# Substitutions in a helical minibinder against a hydrogenase maturation protease

The binder covers a largely helical surface of a hydrogenase maturation protease from an unclassified Actinomycetota bacterium. Nonpolar side chains from helices and a neighbouring loop form the patch, with charged residues around its rim. All structures and outcomes here are computed predictions, and none is measured.

Target: MGDAVVVIGVGNPDRGDDGVGPEVLARLAGRVPGGVRLMRLAGADPAEIMEAWSGSAGAILVDATVSGVAPGTITRFDAVAGPLPAGVRLASTHVLGAETAVEMARALGRLPGRLVVYGVEGESFTAGSGLSPVVAAALPAAAERILEEVRGA

Starting binder: MSSEAARAFFEYILVIMLEIIDLVRRMRRGGGEDDEEDRRELESLIRELESALEYLENSRTERETRPSKRRLIRLAREFLEKVRRSQ

The two are predicted to dock like this:
Amino acid sequence: MGDAVVVIGVGNPDRGDDGVGPEVLARLAGRVPGGVRLMRLAGADPAEIMEAWSGSAGAILVDATVSGVAPGTITRFDAVAGPLPAGVRLASTHVLGAETAVEMARALGRLPGRLVVYGVEGESFTAGSGLSPVVAAALPAAAERILEEVRGA
Amino acid sequence: MSSEAARAFFEYILVIMLEIIDLVRRMRRGGGEDDEEDRRELESLIRELESALEYLENSRTERETRPSKRRLIRLAREFLEKVRRSQ
């Protein structure tokens, strides 16, 4: 049986709160059920991100967000239902990032059956720093919400 | 081309594709007053994308960027085929 769900952590751990994706995946390691795959993608292009979820029934993207809400806020977006709301950006999205991958896949009819984005609102993206304290404090809750989602799948 | 130049060019191609997506969505909602202008703009963007892809296919790129180049070309050509079928 192929993978039911892939959890993709996007972002660069060397750019402050852009490390949310990888850090949440680190907290999931060893705790996800069989059939769930964990992938870290730093600097990945949209085609590579689309390949990462190919063959899976569903995908969860984990990234920092920039939207103006309080740092550390965890938000779940159903990306199959529609684009992210205006004013919400994924922090790892340069033009080549995850938002572009989602929109290209939508245009091509290549979205997985379920595609969820878990965002943790970032505070600082300073190169060479670790996660800000408020964002780091949010990661256990983010990991638990994702675990509940993949265990209920 | 250098890896940095190649990445900038990949971004240029992706931006054109996103512009086409936005334009097609606007045209489908019956954006009305400028239908002929929208069609001309779409044709222009398609030609621009085709030209950019031809240039990239004929460009030498460093070994480490070749997988990304191949993935982008495949994606963009699939995208063009889908857009053309919807015309």

The 87-residue binder faces the target with helices 1 and 3. Every substitution is in the binder, and each trial is compared with the reference, the best design up to that point.

## Trial 1: p.Ile21Val and p.Arg25Lys

The predicted outcome of this pair for target engagement is a large loss. In helix 1, Ile21 rests against target Met104 and Ala107, while Arg25 forms a salt bridge with target Glu103. Both replacements have less reach, but the variant cannot be placed reliably, so the cause stays open. The starting design remains the reference.

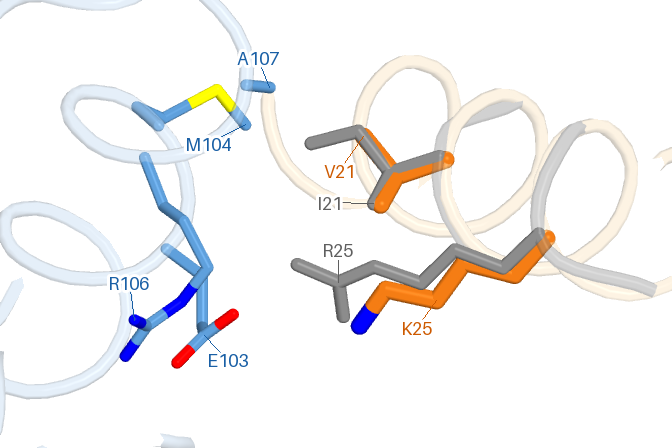
p.Ile21Val and p.Arg25Lys overlaid on the earlier pose, with old side chains gray, new ones orange and target Glu103, Met104, Arg106 and Ala107 blue. In every panel, a dashed line is a polar contact in that particular model; the text goes by what most predictions agree on, which may be fewer bonds.

## Trial 2: p.Arg7Lys and p.Glu78Gln

These substitutions are predicted to impair binding and are dropped. In helix 3, Glu78 lies against target Leu108 and pairs with Arg110; neutral Gln78 keeps only a hydrogen bond to that arginine. In helix 1, Lys7 loses the faint contact of Arg7 with target Leu96. The missing charge pair is a plausible cause, though it is not isolated.

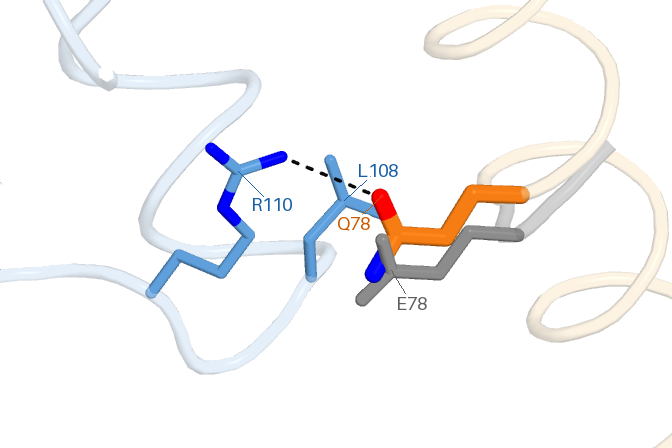
p.Glu78Gln beside target Leu108 and Arg110.

## Trial 3: p.Glu78Val

Predicted affinity decreases following p.Glu78Val, and the reference stands. Valine cannot form the salt bridge to target Arg110 and only grazes Leu108, while binder Lys82 loses target Ala107. This single change suggests that position 78 benefits from glutamate's length and charge.

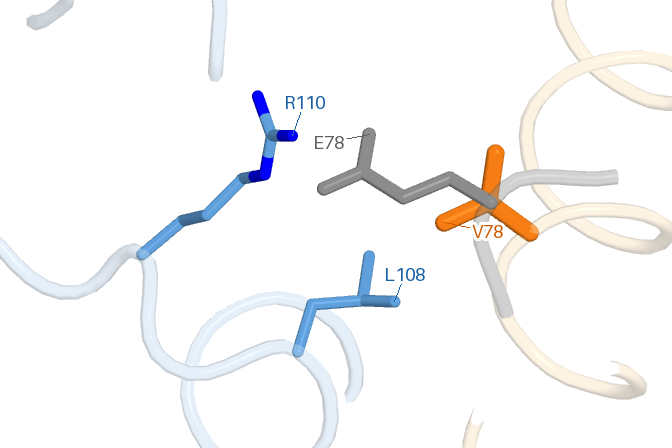
p.Glu78Val with target Leu108 and Arg110.

## Trial 4: p.Val15Thr

Grafting p.Val15Thr onto the reference improves its modelled grip. Val15 in helix 1 sits against target Val95, which the similarly shaped but more polar threonine merely brushes. The contacts do not explain the gain. Thr15 is carried forward.

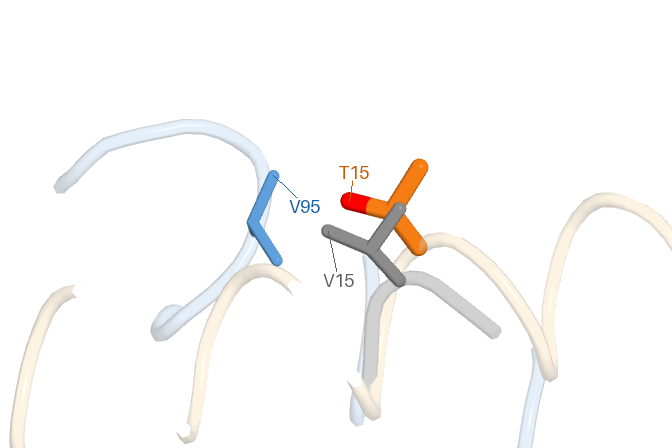
p.Val15Thr next to target Val95.

## Trial 5: p.Glu11Leu and p.Glu78Trp

The computed outcome of this pair is a large loss, and it is discarded. Glu11 in helix 1 lies along target Val95 and Leu96, and Glu78 pairs with target Arg110. The variant has no dependable binding pose. Losing that salt bridge fits the earlier results at position 78, but Leu11 or tryptophan's bulk could also contribute.

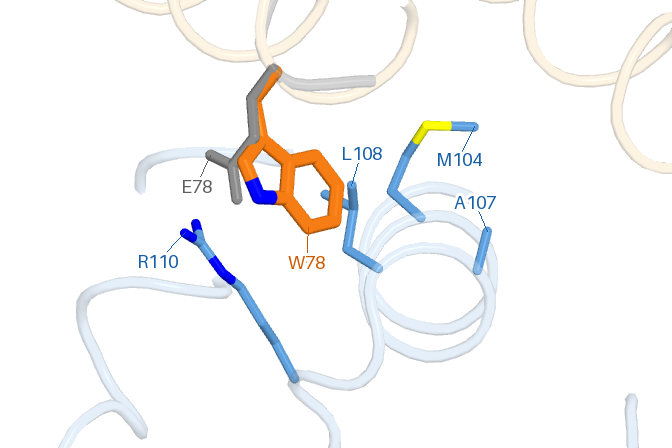
p.Glu78Trp overlaid on the earlier pose, with target Met104, Ala107, Leu108 and Arg110.

## Trial 6: p.Met17Gly

This substitution impairs predicted binding and is not adopted here. Met17 in helix 1 contacts target Met104, whereas glycine has no side chain to offer and tends to destabilize helices. Binder Leu18 also loses Met104. Binder Leu75 and Phe79 now reach it, apparently without making up the difference.

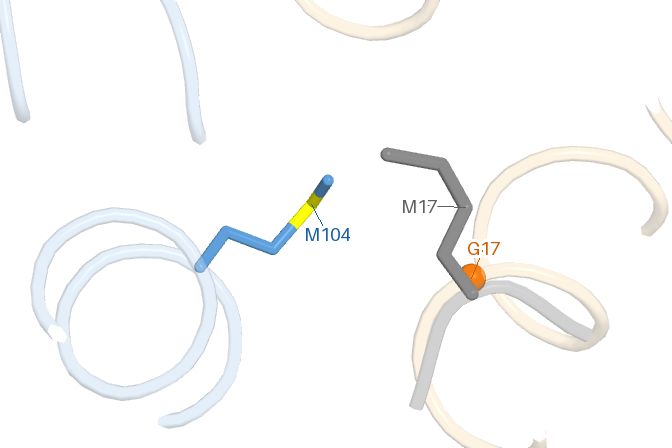
p.Met17Gly near target Met104.

## Trial 7: p.Leu14Tyr and p.Met17Gly

Predicted affinity increases following this pair. In helix 1, Tyr14 keeps leucine's contacts with target Pro46, Val95 and Leu96, extends to Thr100 and hydrogen-bonds to the backbone of Ala47. Gly17 again gives up target Met104. Since Gly17 alone is unfavorable, the gain most likely comes from tyrosine, whose ring covers nonpolar surface while its hydroxyl finds a polar partner. Both substitutions enter the reference.

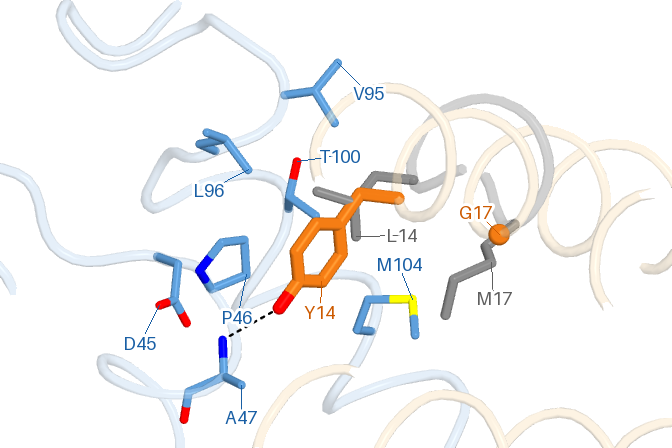
p.Leu14Tyr and p.Met17Gly with target Asp45, Pro46, Ala47, Val95, Leu96, Thr100 and Met104.

## Trial 8: p.Glu4Ala and p.Arg63Glu

Grafting these onto the reference leaves its predicted grip essentially unchanged. Neither position 4 in helix 1 nor position 63 in helix 3 touches the target consistently, before or after, which probably explains the tolerance to altered charge. Neither change is kept.

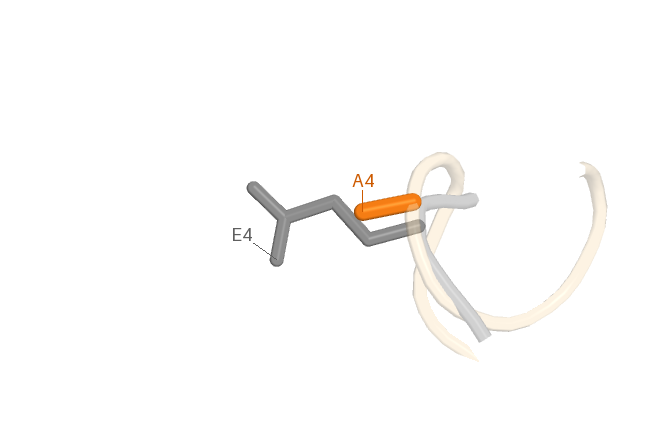
p.Glu4Ala, with no target residue close enough to draw.

## Trial 9: p.Arg25Asn and p.Phe79Pro

The predicted outcome is a large loss, so the reference stays. Asparagine cannot reproduce the salt bridge from Arg25 to target Glu103. Proline removes the ring that meets target Met104 and Leu108, and may distort helix 3. With no trustworthy pose for the variant, both explanations remain tentative.

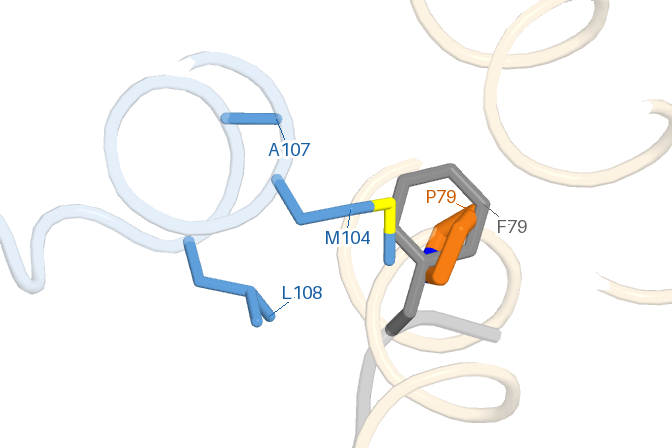
p.Phe79Pro overlaid on the earlier pose, with target Met104, Ala107 and Leu108.

## Trial 10: p.Tyr14Asn and p.Ser68Asp

This pair greatly impairs modelled binding and is dropped. Asn14 retains target Pro46 and Leu96 but loses Val95, Thr100 and the backbone hydrogen bond. In helix 3, Ser68 hydrogen-bonds to target Asp45, whereas Asp68 brings a like charge close to it. Helix 1 also seems to shift: binder Ile21 leaves target Met104 and Ala107, and binder Asp22 pairs with target Arg89. Either substitution could be responsible.

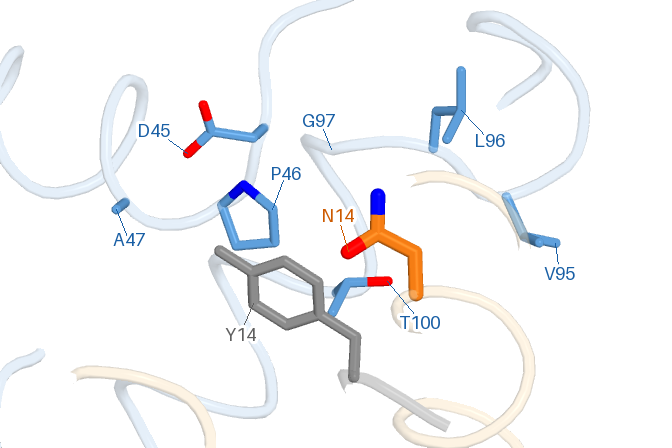
p.Tyr14Asn with target Asp45, Pro46, Ala47, Val95, Leu96, Gly97 and Thr100.

## Trial 11: p.Glu36Pro and p.Tyr55Arg

Computed affinity decreases following these helix 2 substitutions, and neither is retained. Both positions lack lasting target contacts before and after, yet binder Ser68 loses its hydrogen bond to target Asp45. An indirect effect through the binder's fold is possible.

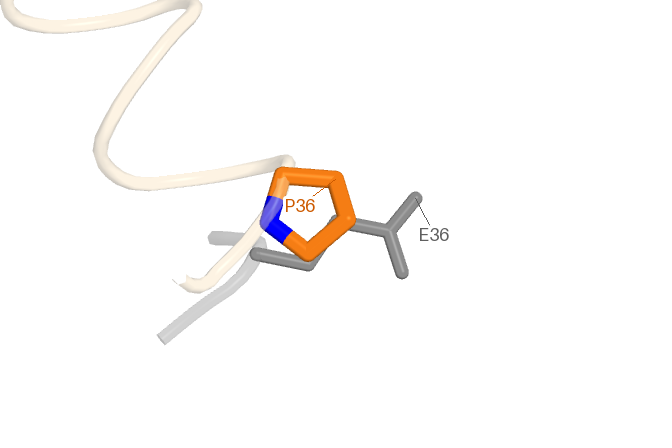
p.Glu36Pro, with no target residue near enough to show.

## Trial 12: p.Ala5Glu

Grafting p.Ala5Glu onto the reference leaves its predicted grip about the same. Near the start of helix 1, neither alanine nor glutamate engages the target, so the added charge appears to matter little. The reference keeps Ala5.

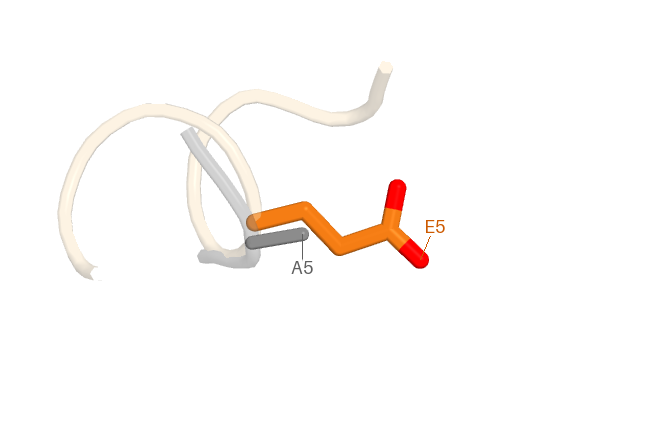
p.Ala5Glu, with no target residue within drawing range.

## Trial 13: p.Phe79Leu and p.Glu81Arg

The predicted outcome of this helix 3 pair is an improvement, and both are carried forward. The smaller Leu79 keeps target Leu108 and releases Met104, while position 81 stays off the interface. Binder Leu18 regains target Met104, Glu11 meets target Val95, and Glu78 meets target Leu108. The helices may settle more snugly, but neither substitution can be credited alone.

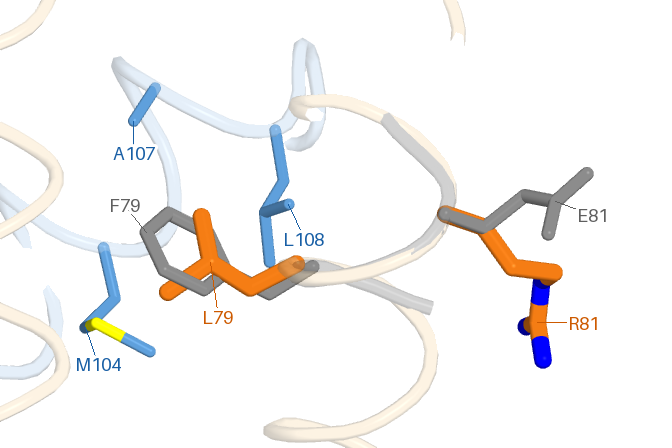
p.Phe79Leu and p.Glu81Arg with target Met104, Ala107 and Leu108.

## Trial 14: p.Tyr14Met and p.Arg71Gln

These substitutions sharply impair predicted binding and are discarded. Methionine lacks the ring and hydroxyl of Tyr14. Glutamine lacks the charge that lets Arg71, in helix 3, pair with target Asp45 and Glu48 while lying along Ala47 and Glu51. Two likely anchors change together, and no reliable pose emerges to separate their effects.

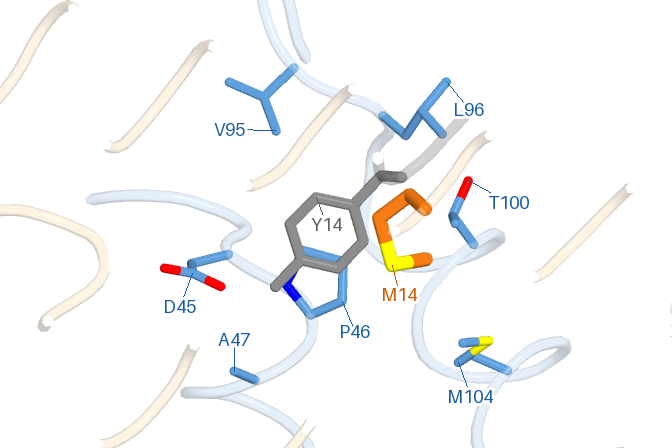
p.Tyr14Met overlaid with target Asp45, Pro46, Ala47, Val95, Leu96, Thr100 and Met104.

## Trial 15: p.Glu11Met and p.Leu79Met

Predicted affinity decreases following this pair, leaving the reference in place. Met11 touches target Val95 and Leu96 just as glutamate does, while Met79 trades target Leu108 for Met104. Binder Tyr14 moves from target Val95 toward Met104, Leu18 loses Met104, and Lys82 loses target Ala107. The rearranged packing may outweigh a new salt bridge from binder Arg71 to target Glu51.

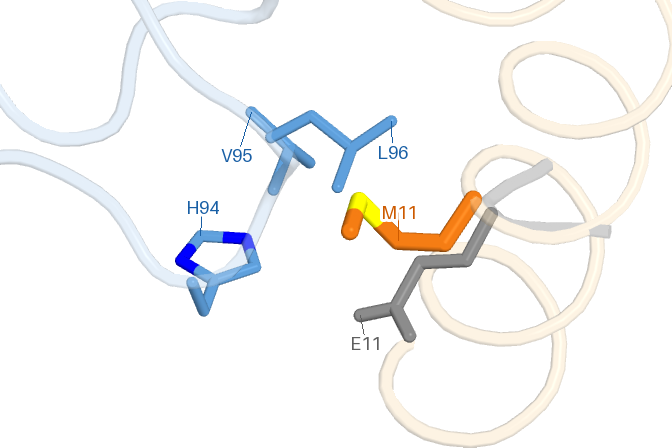
p.Glu11Met beside target His94, Val95 and Leu96.

## Trial 16: p.Phe10Tyr and p.Leu18Thr

Grafting these helix 1 substitutions onto the reference loosens its modelled grip, so they are dropped. Tyr10 loses a marginal contact with target Leu96. Leu18 sits against target Thr100 and Met104, but the shorter threonine only skims Val95 and Thr100. Binder Tyr14 also exchanges those two for Met104. Reduced nonpolar bulk at position 18 is the likelier cause, though untested alone.

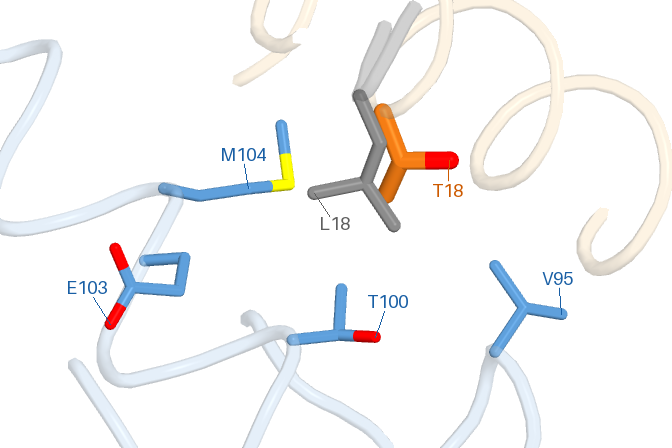
p.Leu18Thr with target Val95, Thr100, Glu103 and Met104.

## Trial 17: p.Leu18Met and p.Leu75Asn

The predicted outcome is a large loss, and the pair is not kept. Met18 holds target Thr100 but swaps Met104 for Glu103. In helix 3, Leu75 spans target Ala47, Met50, Met104 and Leu108; polar Asn75 retains only Leu108 and adds a hydrogen bond to Arg110. Binder Arg71 also loses its salt bridge to target Asp45. The new hydrogen bond seems poor compensation for uncovering the nonpolar centre.

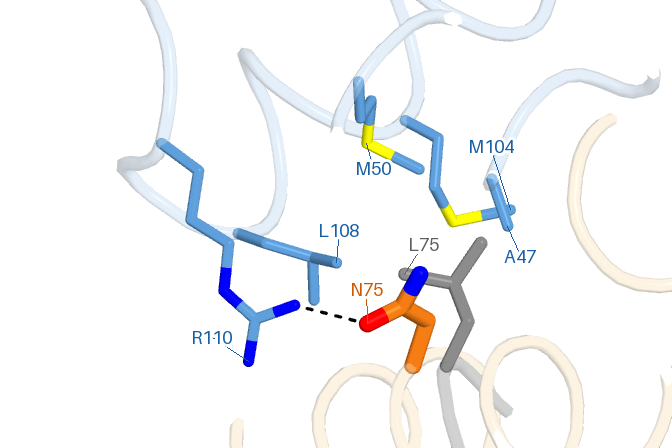
p.Leu75Asn with target Ala47, Met50, Met104, Leu108 and Arg110.

## The resulting design

The best design comes from trial 13 and carries p.Leu14Tyr, p.Val15Thr, p.Met17Gly, p.Phe79Leu and p.Glu81Arg. Its interface is modelled with confidence, and it is predicted to bind far better than the starting design.

Final binder: MSSEAARAFFEYIYTIGLEIIDLVRRMRRGGGEDDEEDRRELESLIRELESALEYLENSRTERETRPSKRRLIRLARELLRKVRRSQ

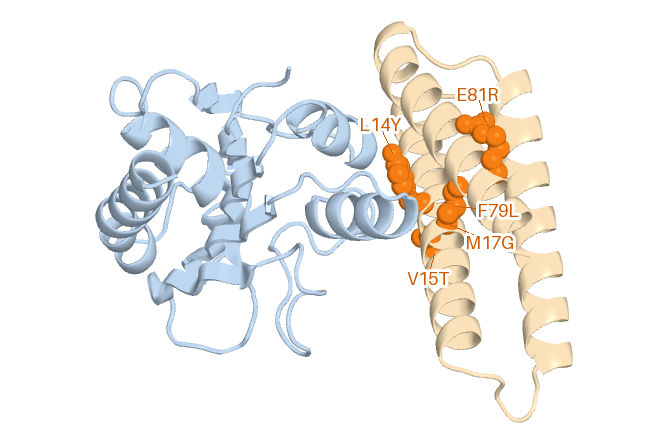
The final complex, with the target pale blue, the binder pale orange and side chains that differ from the start as orange spheres.

## What this target wants from a binder

The predictions favor nonpolar coverage of target Met104, Ala107 and Leu108, supplied by binder Leu18, Ile21, Leu75 and Leu79. At position 14 they favor tyrosine, which lies against target Pro46, Val95, Leu96 and Thr100 and hydrogen-bonds to the Ala47 backbone. Threonine is preferred to valine at position 15, for reasons that remain unclear.

Around the rim, the favored design matches charges: binder Arg71 with target Asp45 and Glu48, Arg74 with target Glu51, Arg25 with target Glu103, and Glu78 with target Arg110. Binder Ser68 offers target Asp45 a neutral hydrogen-bond partner.

The predictions disfavor removing these charge pairs, placing an acid beside target Asp45, putting short polar side chains at binder positions 14, 18 or 75, and introducing proline into the helices. Most of these warnings rest on paired substitutions, so individual blame is uncertain. Binder Gly17 is unfavorable alone and is carried forward only alongside Tyr14.